Mutating a minibinder against the DNA repair protein RecO

The starting design is a 74-residue minibinder made of a short leading loop and two helices, all three of which lie against RecO from Bacteroidota. The structures and binding effects described here may be plausible, but they are computed, not measured.

Target sequence: MIAVVRCIVLHTVKYGDSGLIIKCLTEDGLRTFFIASYLKNNRNKYPFLSYPLSIAECEYISGLSGKLPKIKSLSLDYVPRSGSFDFRRQAMATFMAECAMRYIREESMSEEIFNFMEQSIHFINESKNLPATYPVRFGFELVSLLGFGIGSQGNSEEPLIFTLDKGFVPGTTQAALNLTDSGFLKEIISSDANSPSETRIPSRSLKNIFQAMLMYFRFHFPETATLKSPEILHLLME

Starting design: MINQEFLKQLKRQLQMALAQEEEDEDDDDDEDREERRRERRLLRKLIKVLESLADEVDDEDREFRDDDDDRDRR

Structure prediction before any mutation:
Amino acid sequence: MIAVVRCIVLHTVKYGDSGLIIKCLTEDGLRTFFIASYLKNNRNKYPFLSYPLSIAECEYISGLSGKLPKIKSLSLDYVPRSGSFDFRRQAMATFMAECAMRYIREESMSEEIFNFMEQSIHFINESKNLPATYPVRFGFELVSLLGFGIGSQGNSEEPLIFTLDKGFVPGTTQAALNLTDSGFLKEIISSDANSPSETRIPSRSLKNIFQAMLMYFRFHFPETATLKSPEILHLLME
Amino acid sequence: MINQEFLKQLKRQLQMALAQEEEDEDDDDDEDREERRRERRLLRKLIKVLESLADEVDDEDREFRDDDDDRDRR
């Protein structure tokens, strides 16, 4: 009847006079919970629910058939490291939450995806410098876990070009990126976030690669609504 | 789907950053003024994007609520 789960908050919506519907990612996949009353003395009992990707321990009542599980209590598990404003990290968190909401399905590899998201949340809050390449690295890693990883069909010694439908291939037909930017993308998805200091990627190349990633998402998730948060991230790429 | 309360908080933070950029302008040389003007332009663009997204999110939230509980056919 009563159960406990760790959850990553993706989205919240007001419901009724004082209720809240919460969509979360848990180790068991996407779940939706109901809070009957999130206000106490006209003040929000859970102000951290307004921020995407808060990690909380959720105690809930496994409800009657056809009703959402009802939250009994929430306790914040992860506190952001920085006390100062960092718009870039907040924009990245918005993008991560939106990707999770749009692309994760209940039948996905839930525990692996949860661990990846948790690790990514720690990274964007704890790293000294958030690499400009991180949105691309995150996006392709996420969809790879969802079964849409970039393939490589050329084991030749020829340079490879990125395509939306076949990944990296030898040749030039249907390329989504030119040869140079295809090489940069391959470096991004193959490297550790802490190593790219030796490979300087021009801003224009990074913009092209980010756009190609968005095209890759649309190509492989054609029935999913278009992401809105990239408008924010795009402006930050200069 | 993007959280509406978060968009409001982010917008407020950007507005505060814009006000600070305007206060710092007077002690700079010409090159620093050009860069600060560019930064103010970026901040204003971001604020407008967040305002537009807030409108779209409100529509999506209405749909999200309807999907969970509504079978009134009368």
């Amino acid at each position: 009847m009563i159960a406990v789960v760790r959850c990553i908050v993706l989205h919240t919506v007001k419901y009724g006079d004082s209720g809240l519907i919460i969509k979360c990612l848990t180790e068991d996949g996407l779940r939706t919970f109901f809070i009957a009353s999130y206000l106490k003395n006209n003040r929000n009992k859970y102000p951290f629910l307004s921020y995407p990707l808060s990690i909380a321990e959720c105690e809930y009542i496994s409800g009657l058939s056809g009703k959402l599980p009802k939250i009994k209590s929430l306790s914040l598990d992860y506190v952001p490291r920085s006390g100062s404003f960092d718009f870039r990290r907040q924009a990245m968190a918005t993008f991560m939450a939106e990707c999770a909401m749009r692309y994760i399905r209940e039948e996905s590899m839930s525990e692996e995806i949860f661990n990846f998201m948790e690790q990514s949340i720690h990274f964007i809050n704890e790293s000294k410098n958030l690499p400009a390449t991180y949105p691309v690295r995150f996006g392709f890693e996420l969809v790879s876990l969802l079964g849409f990883g970039i393939g490589s069909q050329g084991n030749s010694e020829e340079p490879l070009i990125f395509t939306l439908d076949k990944g990296f291939v030898p040749g030039t037909t249907q390329a989504a990126l030119n040869l140079t930017d295809s090489g940069f993308l391959k470096e991004i998805i193959s490297s550790d976030a802490n190593s790219p200091s030796e490979t300087r990627i021009p801003s224009r190349s990074l913009k092209n690669i980010f756009q190609a990633m968005l095209m890759y998402f649309r190509f492989h998730f054609p029935e999913t609504a278009t992401l809105k948060s990239p408008e924010i991230l795009h402006l930050l790429m200069e | 789907m993007i959280n509406q309360e978060f968009l409001k908080q982010l917008k407020r933070q950007l507005q505060m950053a814009l006000a600070q950029e305007e206060e710092d302008e007077d002690d700079d040389d010409d090159e620093d003024r050009e860069e600060r003007r560019r930064e103010r332009r970026l901040l204003r663009k971001l604020i407008k994007v967040l305002e537009s997204l807030a409108d779209e999110v409100d529509d999506e939230d209405r749909e999200f609520r309807d999907d969970d509980d509504d079978r009134d056919r009368r």

The binder's loop sits near target H11, T12 and E98. Its first helix runs past target Y51, F85 and F87, while its second covers target K228, I232 and L235 before reaching the strand bearing V13. Each mutant is compared with the parent sequence, the best design up to that point.

In E5D/L50K/D61S/F64I, the original E5 grazes target K14, L50 rests on target I232, D61 hydrogen-bonds to target H11, and F64 covers target V13, I21 and K23. Should these mutations be made, recognition of RecO is predicted to deteriorate sharply. No reliable placement emerges, perhaps partly because lysine puts a charge against a hydrophobic side chain. The starting design remains the parent.

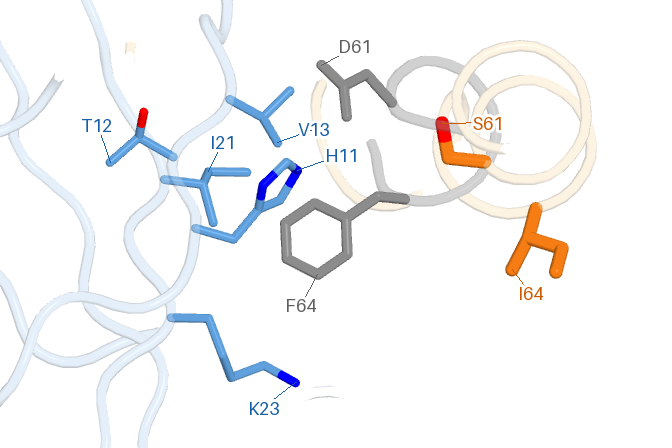
F64I/D61S laid onto the parent's pose near target H11, V13, I21 and K23, with old side chains gray, new ones orange and target residues blue. Each close-up shows one of several predicted models, with close polar atoms joined by dashes; a bond that most other predictions lack is treated as absent in the text.

L10F replaces a first-helix leucine that touches target F87 and Q90. Predicted binding after this mutation improves greatly. Phenylalanine keeps both neighbors and adds target F85, A91 and I232, suggesting that its ring fills a largely hydrophobic hollow better than leucine does. This mutant becomes the parent sequence.

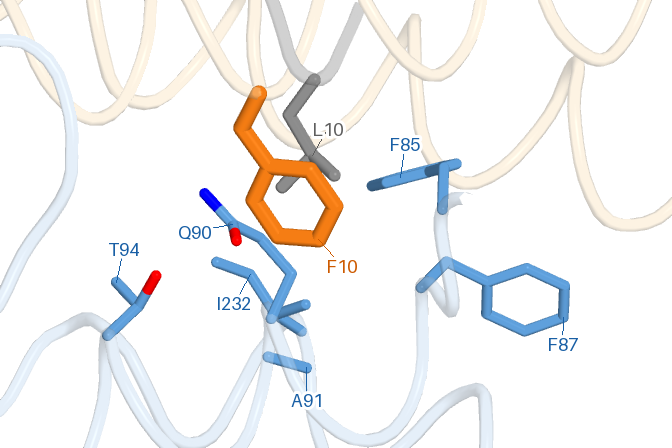
L10F among target F85, F87, Q90, A91 and I232.

L42F/D61E/F64S/D67F alters the second helix, where L42 meets target F87 and L235, D61 bonds to target H11, F64 lies on target H11, V13 and K23, and D67 has no lasting partner. With these applied, modelled binding is much reduced. The binder finds no dependable pose, so the cause is uncertain, though crowding at 42 or lost packing at 64 could contribute.

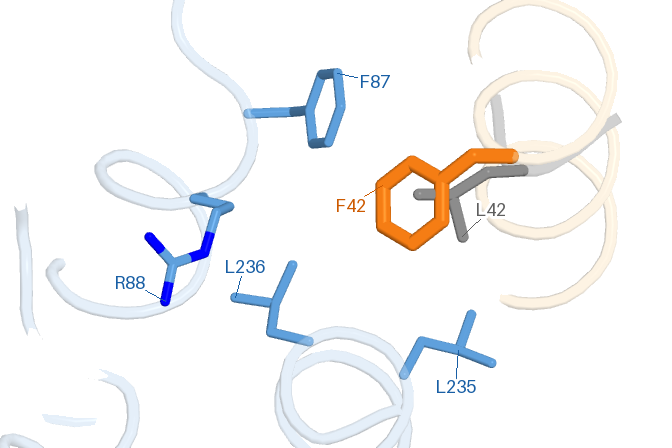
L42F beside target F87, L235 and L236.

In F6L/Q13E/A17V/F64L, the outgoing F6 nestles against target L10, S50, Y51 and P52, Q13 and A17 touch target F85, and F64 covers the target's strands. Relative to the parent sequence, the computed association weakens greatly. Leucine at 6 retains only target Y51 and P52, and V17 loses target F85. Reduced packing is a likely cause, but no single mutation can be blamed.

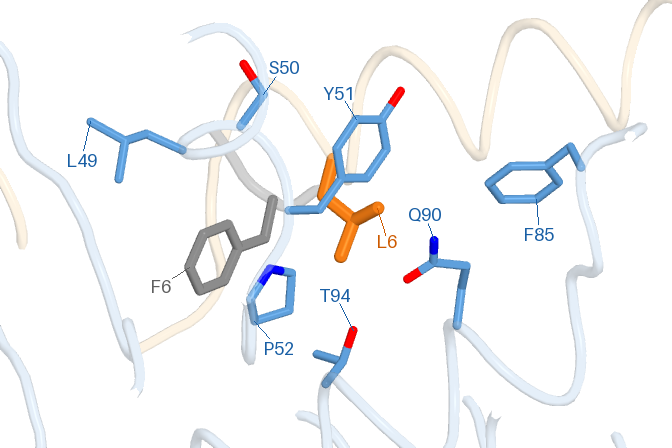
F6L near target S50, Y51 and P52.

F10Y/V49L/E60S/R65N changes F10 in its hollow, V49 against target E231, I232 and L235, E60 paired with target R102, and R65 bonded to the backbone of target K14. Should the binder carry these, its predicted affinity falls steeply. Y10 hydrogen-bonds to the backbone of target F87 and A91, but S60 and N65 lose their predecessors' polar links. Those losses, or the cost of burying a hydroxyl, may outweigh the gain.

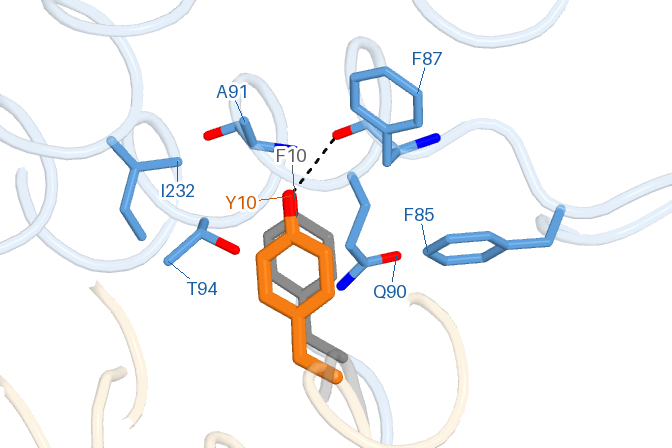
F10Y with target F85, F87, Q90 and A91.

In N3S/E5M/Q13N/R73Y, the existing N3 bonds to target H11 and T12, E5 pairs with target K14, Q13 touches target F85, and R73 has no regular contact. Should these be made, recognition is expected to improve. S3 hydrogen-bonds to target H11 and T12, M5 lies along target K14 and L20, N13 gains hydrogen bonds to target Y51 and Q90, and Y73 just brushes target Y15. The added packing and bonds may share the credit. All four mutations join L10F in the parent sequence.

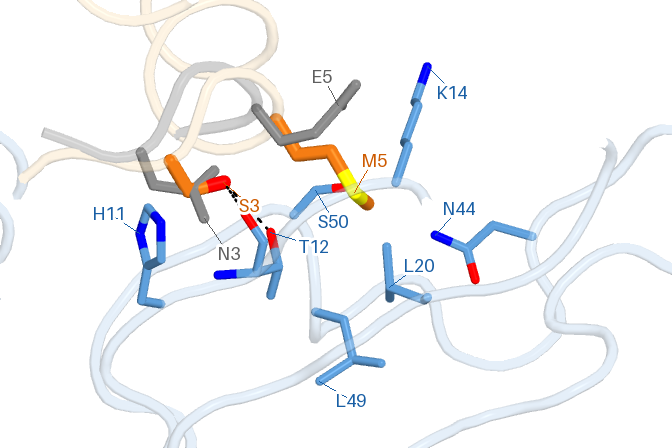
E5M and N3S beside target H11, T12, K14 and L20.

L53W enlarges a second-helix residue resting on target K228 and I232. Predicted binding afterward remains comparable. Tryptophan adds target S229 and a hydrogen bond to target E231, but binder I2 loses target S229, so gains and losses may cancel. The parent keeps its leucine.

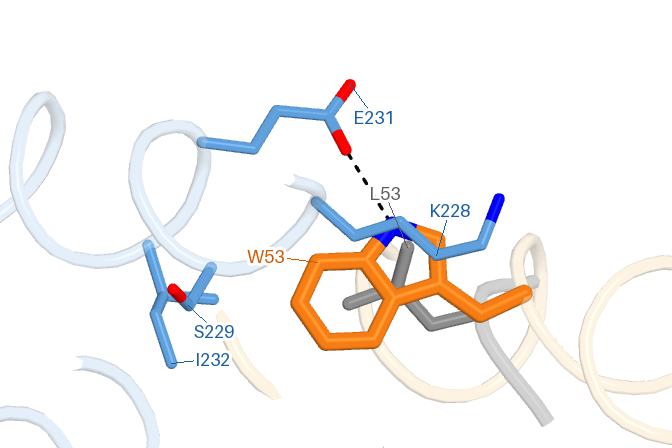
L53W against target K228, S229, E231 and I232.

L46R replaces a second-helix leucine lying among target F87, L235 and L236. With it applied, computed binding is reduced. Arginine still reaches target F87 and L235 but not L236, and binder L42 loses its packing too. A charged group probably suits this oily patch poorly.

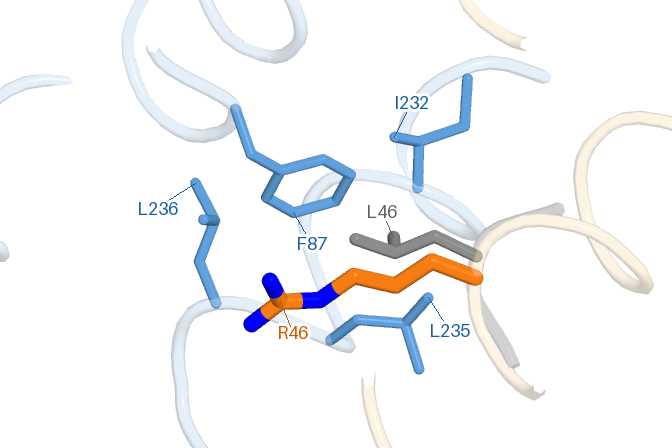
L46R among target F87, L235 and L236.

F6M/N13Y/L46H/Y73S changes F6 in its pocket beside target Y51, N13 bonded to target Y51 and Q90, L46 on the oily patch, and Y73 skimming target Y15. Compared with the parent sequence, the modelled association is far weaker. The binder shifts, M6 holds only target S50 and P52, Y13 lacks the hydrogen bonds, and H46 moves toward target Q90 and T94. Several anchors seem to loosen together.

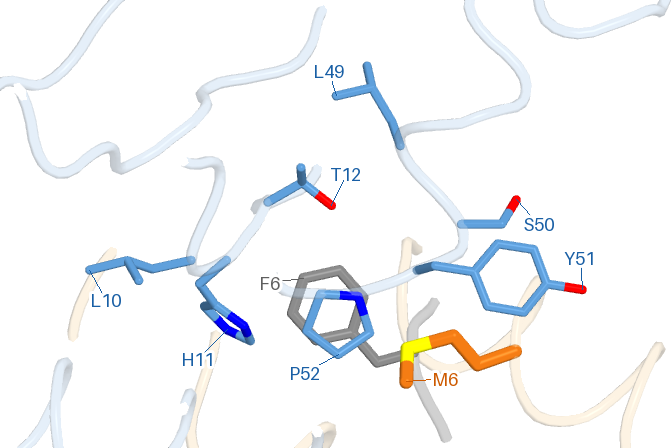
F6M near target H11, S50, Y51 and P52.

F6M/N13H/L50Y/R74K again replaces the pocket ring and the hydrogen-bonding asparagine, along with L50 on target I232 and the unengaged R74. Should the binder carry this set, its affinity is expected to fall a long way. M6 loses target L10, H11 and T12, H13 bonds to target Y51 but not Q90, and Y50 stays on target I232. Flexible methionine may be a poor substitute for a broad ring, although its effect is not isolated.

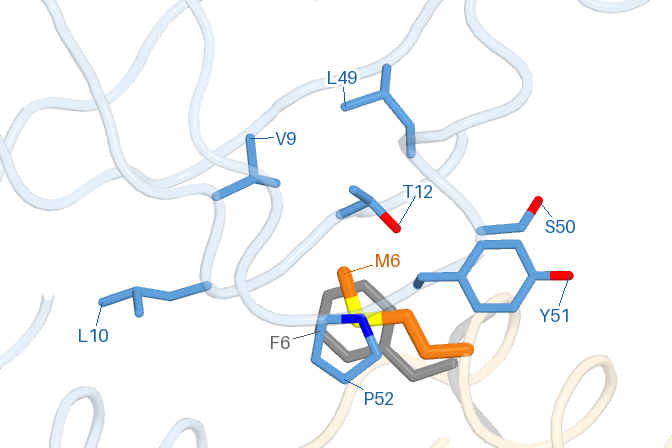
F6M with target L10, T12, S50, Y51 and P52.

In I2M/S3M/F10A/L53H, the parent's I2 touches target T94, E98, K228 and S229, S3 bonds to target H11 and T12, F10 fills its hollow, and L53 meets target K228 and I232. Should these be made, predicted recognition deteriorates severely. No trustworthy arrangement results, plausibly because alanine empties the hollow while the loop loses serine's hydroxyl.

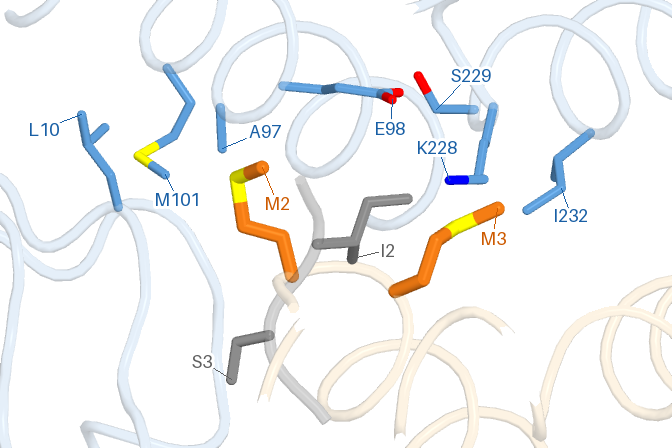
I2M/S3M near target E98, M101, K228 and S229.

F64Y adds a hydroxyl to the ring lying on target V13 and K23. Computed binding after this mutation stays about the same. Tyrosine keeps both contacts, and its hydroxyl apparently offers little. The parent sequence is unchanged.

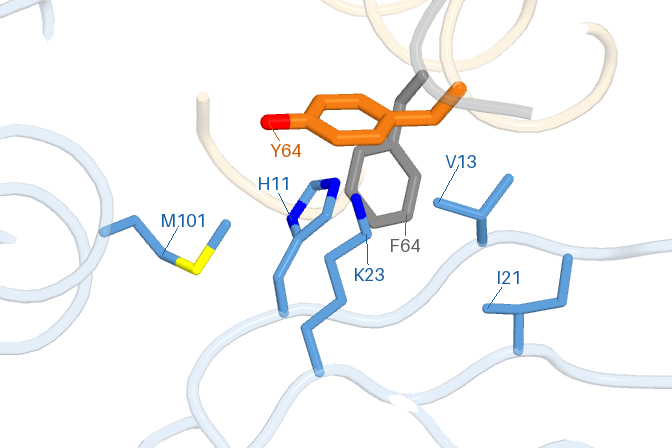
F64Y over target V13, I21 and K23.

S52R lengthens a second-helix residue with no consistent target contact. With it applied, binding is predicted to be maintained. Arginine forms a salt bridge with target E231, but surface ion pairs compete with water, which may explain the lack of benefit. It is not carried forward.

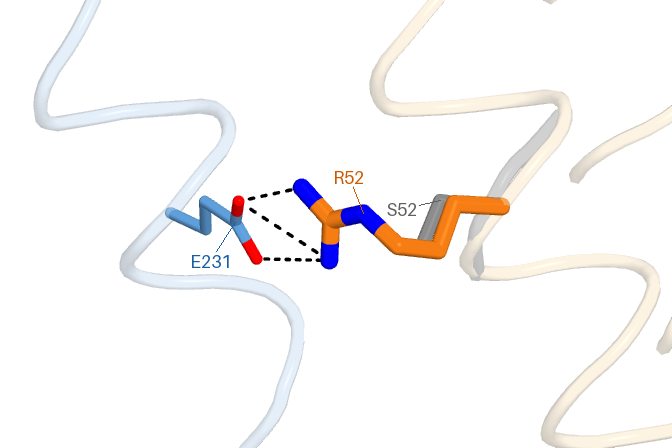
S52R beside target E231.

In M1L/F6W/L53D/Y73M, the old M1 touches target H11 and R102, F6 occupies its pocket, L53 lies on target K228 and I232, and Y73 grazes target Y15. Relative to the parent sequence, the predicted association weakens. W6 reaches further, to target V9 and A97, but D53 gives up leucine's packing and sits close to target E231. That lost packing and the repulsion between like charges are reasonable suspects.

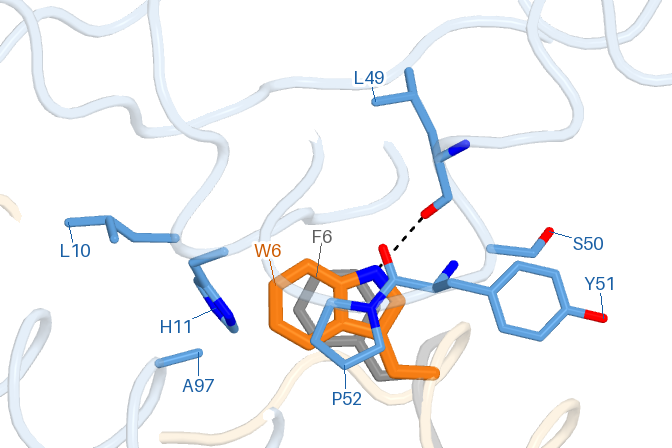
F6W among target L10, L49, Y51, P52 and A97.

M1W/I2H/D61K/R65M replaces M1 on target H11 and R102, I2 between target E98 and K228, D61 loosely near target H11, and R65 bonded to target K14. Should the binder carry these, its computed affinity falls. W1 takes over most of isoleucine's site, H2 hardly reaches the target, and the hydrogen bonds from binder 3 to target H11 and from binder 65 to target K14 disappear. The loop may have slipped out of register.

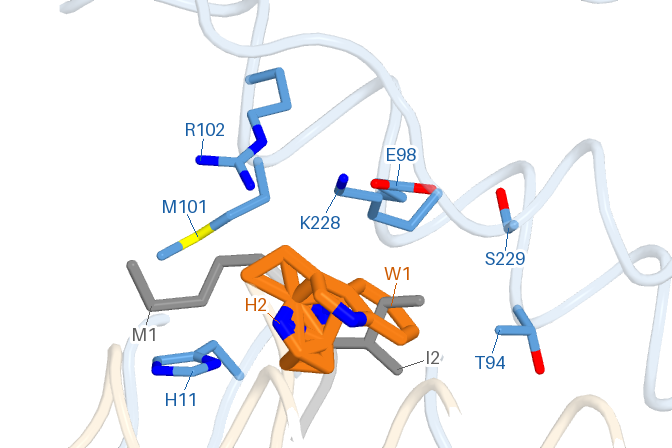
M1W/I2H near target H11, T94, E98 and K228.

F6R/F10G/A17I/E56R removes the rings beside target Y51 and F87, and changes A17 on target F85 and E56 paired with target K228. Should these be made, recognition is expected to deteriorate drastically. The complex has no well-defined structure. Losing both rings and placing a positive charge near lysine could each contribute.

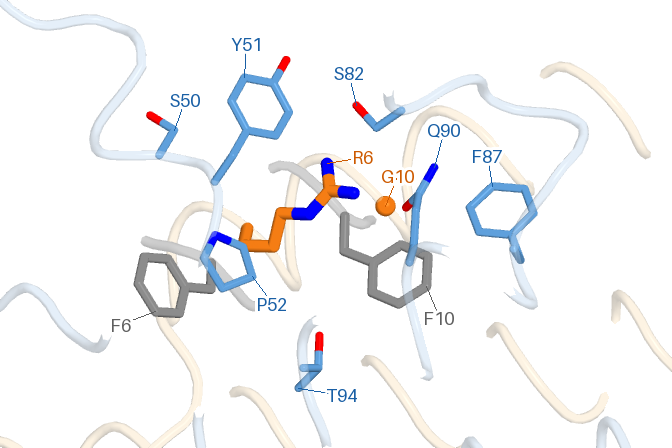
F6R/F10G near target Y51, P52, F87 and Q90.

In I2L/V49L/F64Y/D72R, I2 starts in its site by target T94 and E98, V49 on target E231 and L235, F64 on target V13 and K23, and D72 on target K67. Modelled binding after these mutations remains comparable. L2 loses target T94, binder L49 gains target I232, Y64 bonds to target K23, and R72 leaves target K67. These mostly conservative exchanges appear to balance, and none is kept.

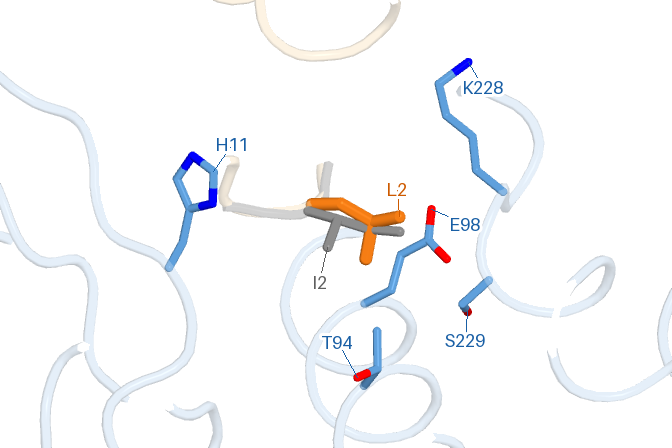
I2L beside target T94, E98, K228 and S229.

F6W alone enlarges the ring that contacts target L10, H11, T12, S50, Y51 and P52. With it applied, predicted binding is maintained. Tryptophan adds target V9 and A97 and bonds to the backbone of target L49 and Y51, while binder S3, M5 and A17 give up contacts, possibly offsetting the gain. The parent retains F6. This also suggests that the decline with M1L/F6W/L53D/Y73M comes from the accompanying mutations.

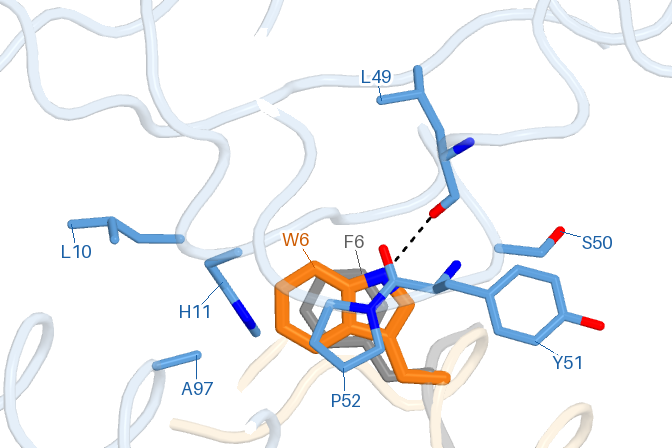
F6W with target L10, H11, L49, Y51 and A97.

The best design overall carries N3S/E5M/L10F/Q13N/R73Y and is predicted to bind far better than the starting design, with a confidently modelled interface.

Final design: MISQMFLKQFKRNLQMALAQEEEDEDDDDDEDREERRRERRLLRKLIKVLESLADEVDDEDREFRDDDDDRDYR

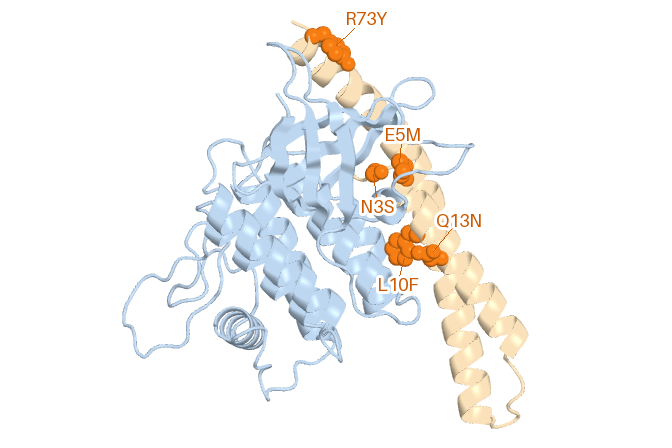
The whole final complex, with RecO pale blue, the binder pale orange and side chains that differ from the start as orange spheres.

The predictions favor a binder with aromatic anchors on its first helix. The clearest preference is phenylalanine at 10, against target F85, F87 and A91. Position 6 accepts phenylalanine or tryptophan beside target Y51 and P52, whereas every combination lacking a ring there fares much worse. Serine at 3 and asparagine at 13 supply hydrogen bonds, and methionine at 5 adds packing, though their benefit is seen only as a group. Isoleucine or leucine suits position 2.

On the second helix, the predictions favor hydrophobic side chains at 42, 46, 49, 50 and 53, facing target F87, I232, L235 and L236, with the most direct evidence for leucine at 46. They also support keeping phenylalanine or tyrosine at 64 and, less directly, glutamates at 56 and 60 near target K228 and R102 and arginine at 65. They argue against charges on the hydrophobic face, an acid beside target E231, and shrinking either aromatic anchor.